Scientist: The target is the Rap1a immunity protein domain-containing protein from Bradyrhizobium sp. STM 3843.

Target sequence: MSARTFLDNYDKYGVPMQDFYEKMLGANENGMSWANAAIEVEGGVKLYCMPDSLALAPQQNVQILRQYVTDHPEHAKRPFGLVLLSALRETFPCPAGKRP

Starting minibinder: NPPLERLTPEHAAEYKEVFRKILDGTVTEAELVKMLQEIGFSPGDIAMTAAALRSLRNRPGVTRKDGENFVRPIIGIAKDINEEIGEELERLLN

Folding the sequences together gives this model.
């Protein structure tokens, strides 16, 4: 589903569906965090650079996605997982010389 | 198999029955998955939609409104795939 459809479905349907959508987004972010860690261990350049002590709550993942779609409405129809990755890269940029 | 470009009368009748079964709480996971595959849902979206159906069925006191709140997200995803198919599905719900 697109990021727009994800956010529209999240906003329009009650708490049980919101919890499901939060878990979906959290699983995507968790998978990305493991991929990012594996890249770093292999000596690659991380896709994004989150502070070591930060763990995102499910609602924070939704807010990161929502803010990115607000700032970049031309990306709203892209797959929600890809848009979340783009949002994390903008929210947690790596220092110069470490970014792709 | 490529995704449907439009609903045939046969698919429309079948999917209307699937929607009725969702609202009545009698749909099987196999019926849901078959419809989602034919519309062209990604494997990830199919798996998550099937998981949402299982979660819905494990709750006591599931209402017709809960069934509608399950179907309308499906229509939203179908519109992402093919807007005409999604709009036809929405008409079947009414």
């Amino acid at each position: 589903m697109s990021a727009r459809t994800f956010l529209d479905n999240y906003d329009k349907y009650g708490v049980p569906m919101q919890d499901f959508y939060e878990k979906m987004l959290g699983a995507n972010e968790n998978g990305m965090s493991w991929a990012n860690a594996a890249i770093e261990v292999e000596g690659g350049v991380k896709l994004y650079c989150m502070p070591d002590s930060l763990a995102l709550a499910p609602q924070q993942n939704v807010q990161i996605l929502r803010q990115y779609v607000t700032d970049h409405p031309e990306h709203a129809k892209r797959p929600f997982g890809l848009v979340l990755l783009s949002a994390l890269r903008e929210t947690f940029p790596c220092p110069a010389g470490k970014r792709p | 198999n490529p995704p449907l470009e439009r609903l045939t009368p046969e698919h429309a009748a079948e999917y209307k029955e699937v929607f009725r079964k969702i609202l009545d709480g009698t749909v099987t996971e196999a019926e849901l998955v078959k419809m989602l595959q034919e519309i062209g849902f990604s494997p990830g979206d199919i798996a998550m939609t099937a998981a949402a159906l299982r979660s819905l069925r494990n709750r006591p006191g599931v209402t017709r409104k809960d069934g509608e709140n399950f179907v309308r997200p499906i229509i939203g995803i179908a519109k992402d795939i093919n807007e005409e198919i999604g709009e036809e599905l929405e008409r079947l719900l009414n």

Nothing here is measured; every structure and every effect on binding is a model's prediction.

Should the binder swap G76S, in helix 4, make binding worse than in the starting design?

Colleague: The start has no reliable placement on the target, so G76 has no contacts to describe. No, the mutant should bind about the same. It is equally unplaced, and the start remains the working design.

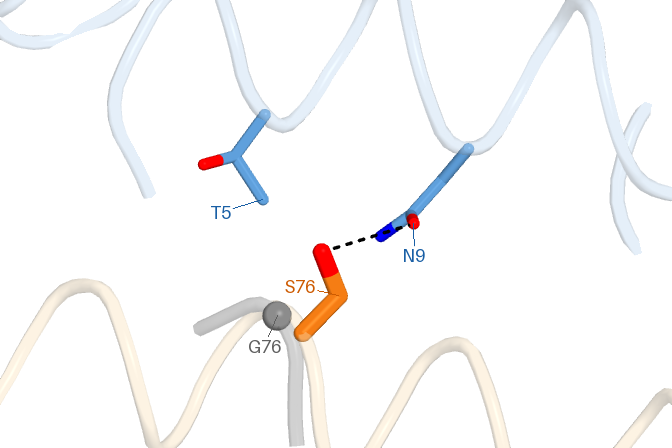
G76S near target T5 and N9, with the old side chain gray, the new one orange and target residues blue. Throughout, dashed lines are the polar contacts of just the one model drawn; a bond that most other predictions lack is treated as absent in the text.

Scientist: Would A52Y+P73Y, in helices 3 and 4, be expected to raise or lower binding?

Colleague: Neither old residue has a known partner. Lower it, most likely. With no settled pose before or after, contacts cannot tell us why.

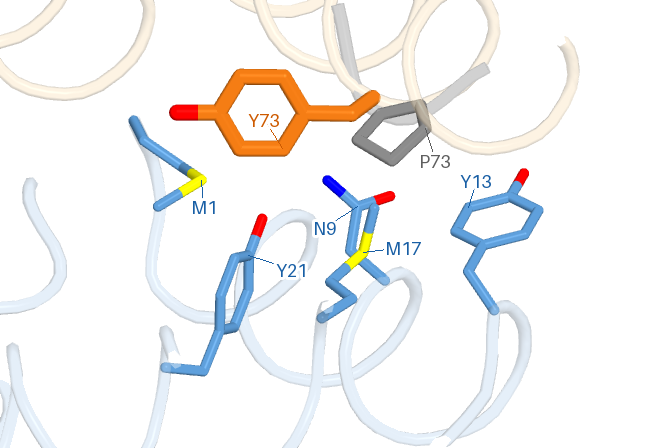
P73Y among target M1, N9, Y13, M17 and Y21.

Scientist: Does A12S+A51L+A52V+P73A favour or disfavour binding?

Colleague: These sites span helices 1, 3 and 4, still without assignable contacts. The set is predicted to favour binding and becomes the working design. A defined pose appears: binder L51 and V52 lie against target F20, V52 also meets M17, and A73 touches target Y13 while its backbone hydrogen-bonds to N9. Binder S12 has no consistent partner. Added hydrophobic surface and removal of a helical proline may both help, but no swap is isolated.

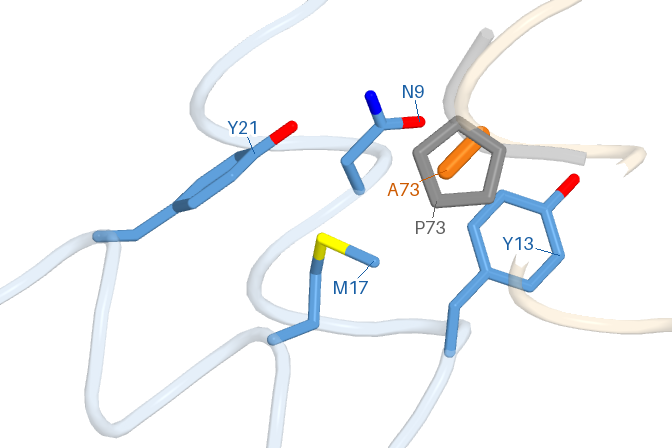
P73A beside target N9, Y13, M17 and Y21.

Scientist: Should D80E, in helix 4, bind worse than the working design?

Colleague: Binder D80 rests against target S2 and T5, hydrogen-bonding to both and to the S2 backbone. Yes, it should bind worse, and its placement becomes uncertain. In this design, the extra methylene may push the carboxylate out of register.

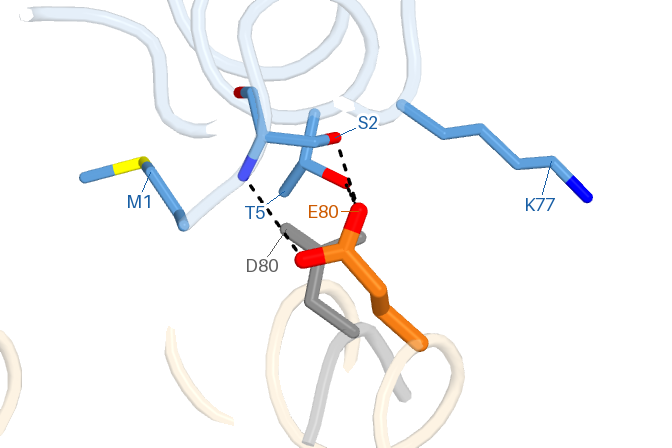
D80E with target M1, S2, T5 and K77.

Scientist: Would M48F+R59Y raise or lower binding?

Colleague: Binder M48, in helix 3, contacts target M1, Y21 and M24; R59, in a loop, touches target P16. The pair is expected to raise it, and we keep both. F48 retains those partners and adds target F20. Y59 covers target V15, P16 and F20 and hydrogen-bonds to D19. Binder L56 also gains target F20, and binder D66 gains P16. Aromatic rings plausibly cover this largely hydrophobic surface better.

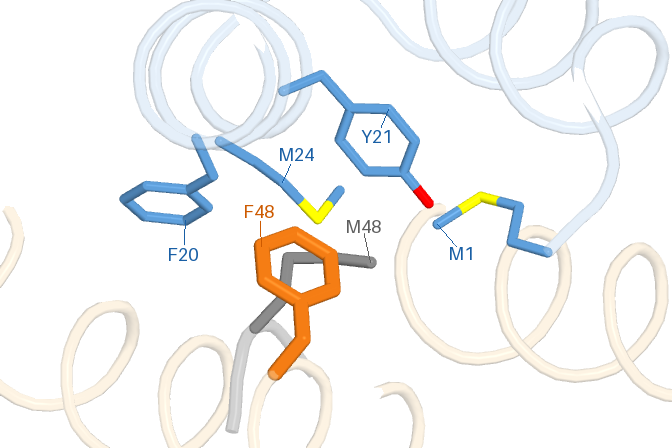
M48F among target M1, F20, Y21 and M24.

Scientist: Comment on whether D45N+F48Y+V52S+Y59R favours binding.

Colleague: Binder D45, in helix 3, touches target M1 and hydrogen-bonds to its backbone. V52 meets target F20, while F48 and Y59 sit as just described. The prediction strongly disfavours this mutant, which has no dependable pose. Lost charge at 45, hydroxyls at hydrophobic contacts and loss of the ring at 59 could each contribute.

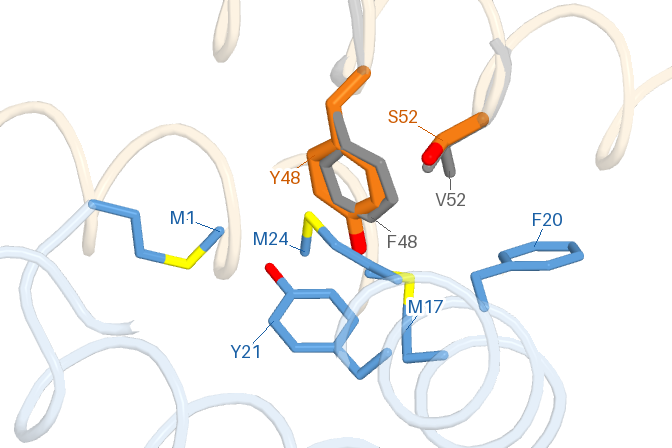
F48Y and V52S laid onto the earlier pose, with target M1, M17, F20, Y21 and M24.

Scientist: Should D45F+F48M+S55V+D80T bind worse than the working design?

Colleague: The binder's D45 and D80 hold the target's N-terminal end, F48 occupies the hydrophobic patch, and S55, in helix 3, touches target F20. Yes, it should be far worse, with no clear docking position. Removing both carboxylates may undo the hydrogen bonds at that end, though the other swaps could share the blame.

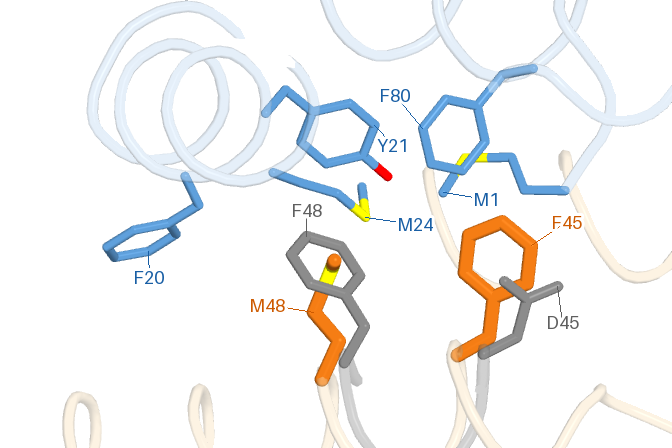
F48M and D45F overlaid on the earlier pose, with target M1, F20, Y21, M24 and F80.

Scientist: Which way would F48M+G67K move binding?

Colleague: Binder F48 contacts target M1, F20, Y21 and M24; G67, in helix 4, has no lasting contact. Down, the model predicts. M48 keeps M1 and M24 and reaches target F80, but loses F20 and Y21. K67 finds no stable partner, while binder F70 gains target M17. The lost aromatic packing is a plausible cause, although K67 may matter indirectly.

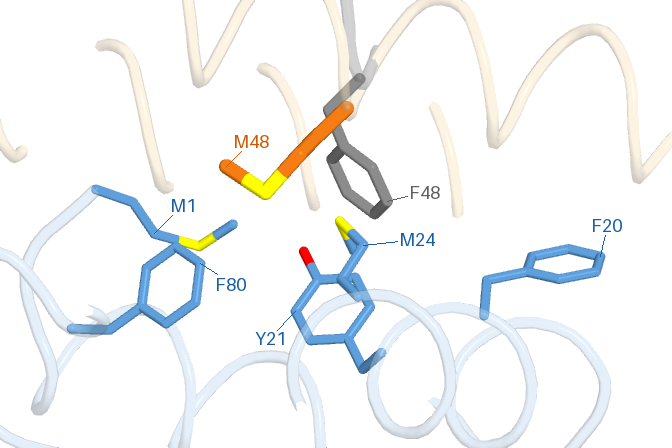
F48M among target M1, F20, Y21, M24 and F80.

Scientist: Is R72K+I77M, both in helix 4, favourable or unfavourable?

Colleague: Binder R72 lies along target Y13, and I77 against target M1. It is predicted to be very unfavourable, and the pose is no longer trustworthy. Lysine lacks arginine's flat guanidinium and methionine is more flexible than isoleucine, so either might fit less snugly.

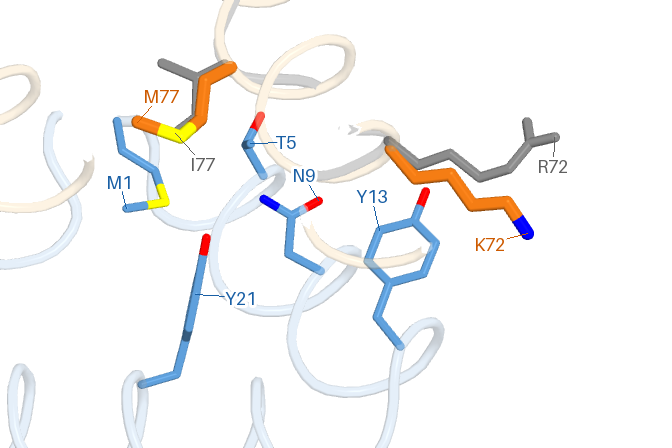
I77M and R72K placed on the earlier pose, with target M1, T5, N9, Y13 and Y21.

Scientist: Should we expect weaker binding from D45N+D66E?

Colleague: Binder D45 hydrogen-bonds to the target's M1 backbone, and D66, in helix 4, touches target P16. Yes, far weaker in the prediction, with no settled placement. Each mutant replacing D45 so far fares badly, suggesting its charge matters near the target's amino terminus, but none changes it alone.

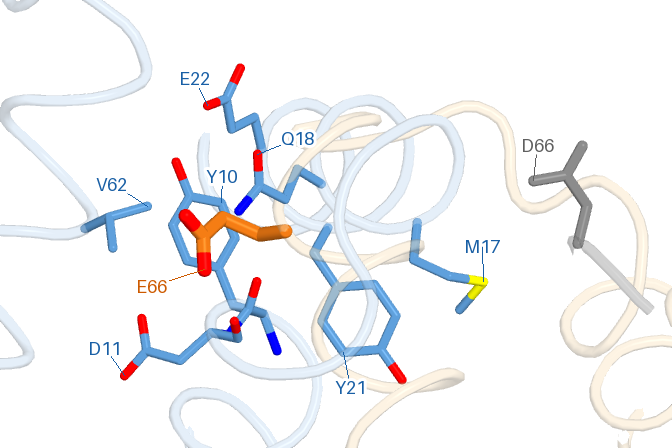
D66E laid onto the earlier pose, with target Y10, D11, M17, Q18, Y21, E22 and V62.

Scientist: Would G76S raise or lower binding in the present working design?

Colleague: Binder G76 only grazes target T5. Raise it, the model predicts, so we keep it. S76 hydrogen-bonds to target N9, while the binder's A73 backbone gives up its bond to N9. The swap makes no evident difference in the starting design, so the hydroxyl probably helps only once the helix is positioned.

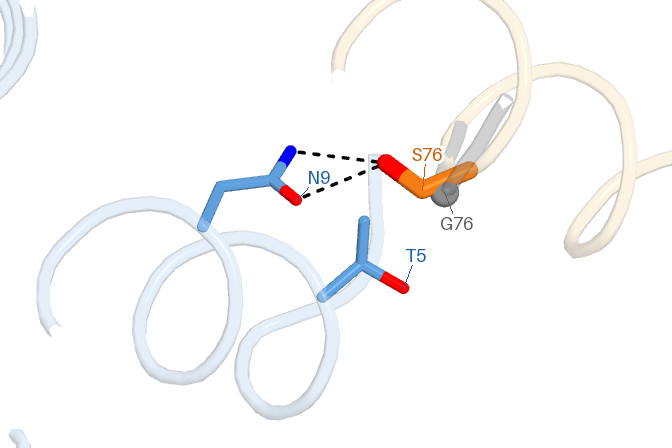
G76S beside target T5 and N9.

Scientist: With S76 in place, does D80E favour or disfavour binding?

Colleague: Binder D80 has its hydrogen bonds to target S2 and T5, plus a salt bridge to target K77. The swap is predicted to disfavour binding strongly, leaving the pose unresolved. The longer side chain may fit this network poorly here.

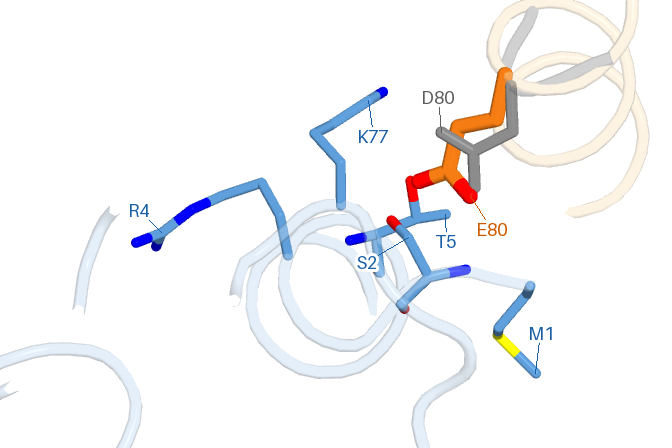
D80E overlaid on the earlier pose, with target M1, S2, R4, T5 and K77.

Scientist: Should F48M+S76Q bind worse than the working design?

Colleague: In this pose binder F48 rests on target M24, and S76 bonds to target N9. Yes, it should bind far worse, and it cannot be placed reliably. Methionine again removes the ring, and glutamine may overreach N9; their effects are not separable.

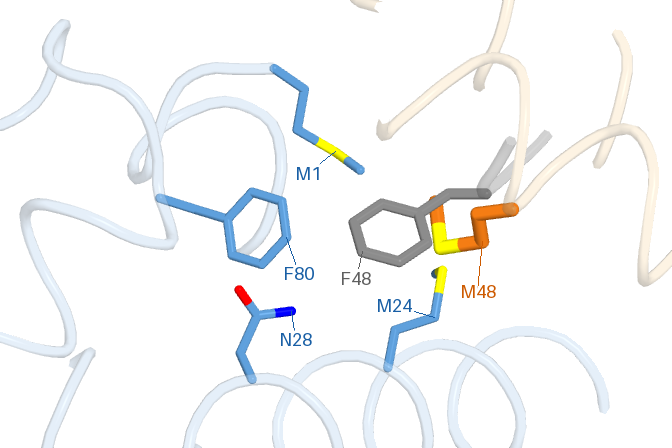
F48M placed on the earlier pose, with target M1, M24, N28 and F80.

Scientist: Would S55N+R72K strengthen or weaken binding?

Colleague: Binder S55 touches target F20, and R72 touches target Y13. It is expected to weaken it. Both replacements keep those partners, and binder V52 gains target M17, but Y59 leaves F20 and D80 loses its salt bridge to target K77. Small shifts across the interface may be responsible.

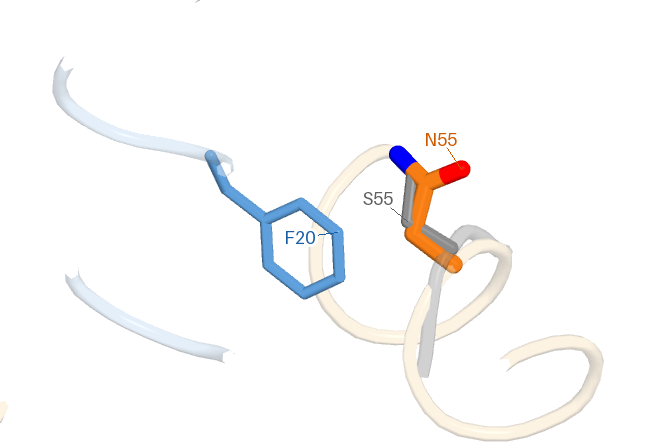
S55N against target F20.

Scientist: Comment on whether V52A favours or disfavours binding.

Colleague: Binder V52 sits against target F20. The prediction favours restoring alanine, and we carry it forward. A52 still touches F20. Binder F48 gains target F6, L51 meets F20 and Y59 leans on D19, although L56 and Y59 lose F20. A smaller side chain may let helix 3 settle better.

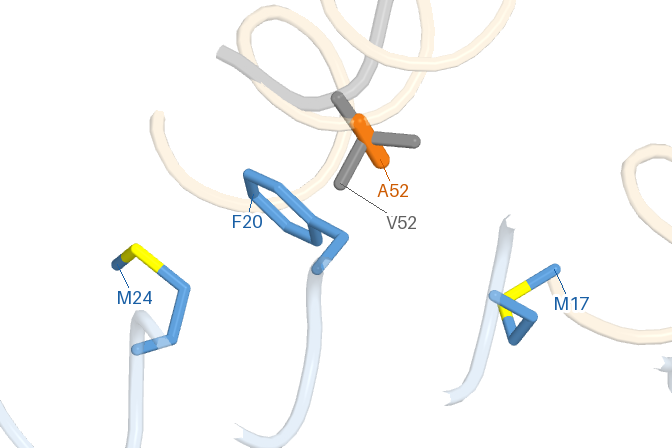
V52A near target M17, F20 and M24.

Scientist: Should V62A+D80E bind worse than that design?

Colleague: Binder V62, in a loop, has no persistent target contact; D80 bonds to target S2 and T5 and pairs with K77. No, it should bind better, and both swaps stay. E80 preserves the hydrogen bonds without the salt bridge, and a bond from the binder's A73 backbone to target N9 is lost. These contacts do not explain the gain. Since D80E alone fares worse in earlier designs, A52 or A62 may help accommodate it, or V62A may supply the benefit.

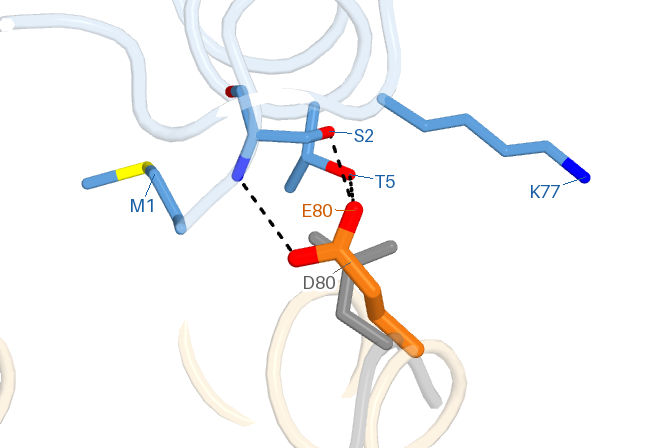
D80E beside target M1, S2, T5 and K77.

Scientist: Would A52L raise or lower binding?

Colleague: Binder A52 contacts target F20. Lower it, by the prediction. L52 reaches target M17 as well, binder L56 gains target P16 and Y59 hydrogen-bonds to D19, while D66 loses P16. Despite the added contacts, bulk here probably disturbs how the helix sits, consistent with alanine outperforming valine.

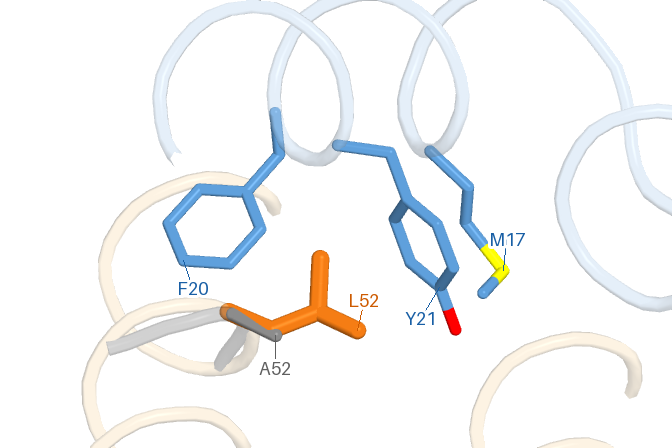
A52L among target M17, F20 and Y21.

Scientist: Does S55R favour or disfavour binding?

Colleague: Binder S55 lies against target F20. The swap is predicted to disfavour binding strongly. R55 keeps F20 and forms a salt bridge with target D19, but also presses against target K23. Repulsion from that lysine, perhaps with crowding, may outweigh the new ion pair.

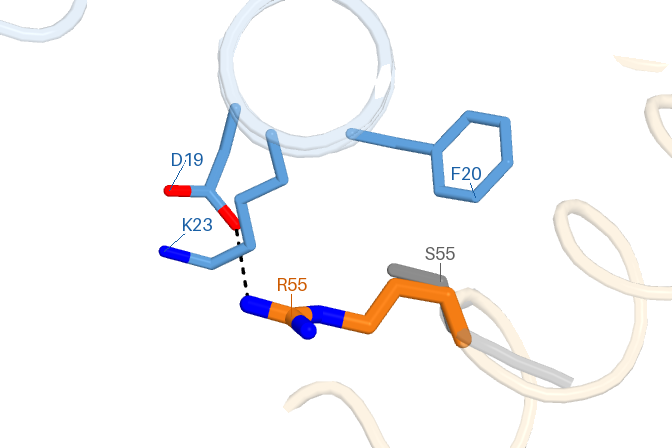
S55R with target D19, F20 and K23.

Scientist: Which design comes out best overall?

Colleague: The one carrying A12S+M48F+A51L+R59Y+V62A+P73A+G76S+D80E. It is predicted to bind far better than the start, with a confidently modelled interface.

Final sequence: NPPLERLTPEHSAEYKEVFRKILDGTVTEAELVKMLQEIGFSPGDIAFTALALRSLRNYPGATRKDGENFVRAIISIAKEINEEIGEELERLLN

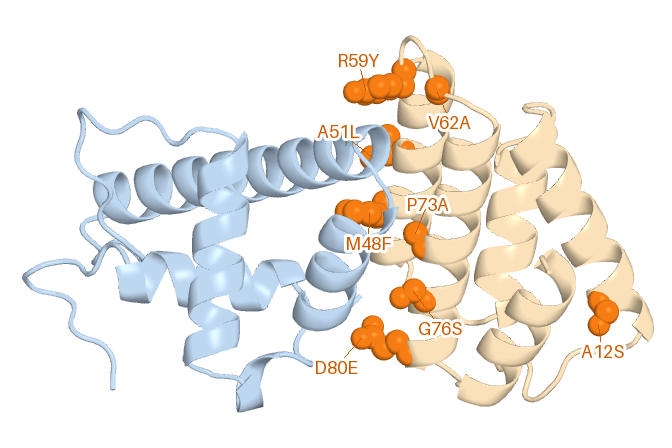
The final complex, with the target pale blue, the binder pale orange and side chains that differ from the start as orange spheres.

Scientist: What does this target want from a binder?

Colleague: The predictions favour a hydrophobic centre with polar anchors. Binder position 48 suits phenylalanine, which meets target M1, F6, F20, Y21, M24 and F80. Around target F20, they favour leucine at 51 beside a small alanine at 52 and serine at 55. Binder Y59 covers target P16 and D19, with D66 also on P16.

Along helix 4, binder N69, R72 and A73 surround target Y13, and a serine at 76 hydrogen-bonds to target N9. Binder D45 and I77 hold target M1, while a carboxylate at 80 bonds to target S2 and T5, its tolerated length apparently depending on the rest of the design.

The predictions argue most directly against bulk at 52 and arginine at 55, beside target K23. Replacing D45, F48 or R72 also looks costly, though that evidence comes from combined swaps.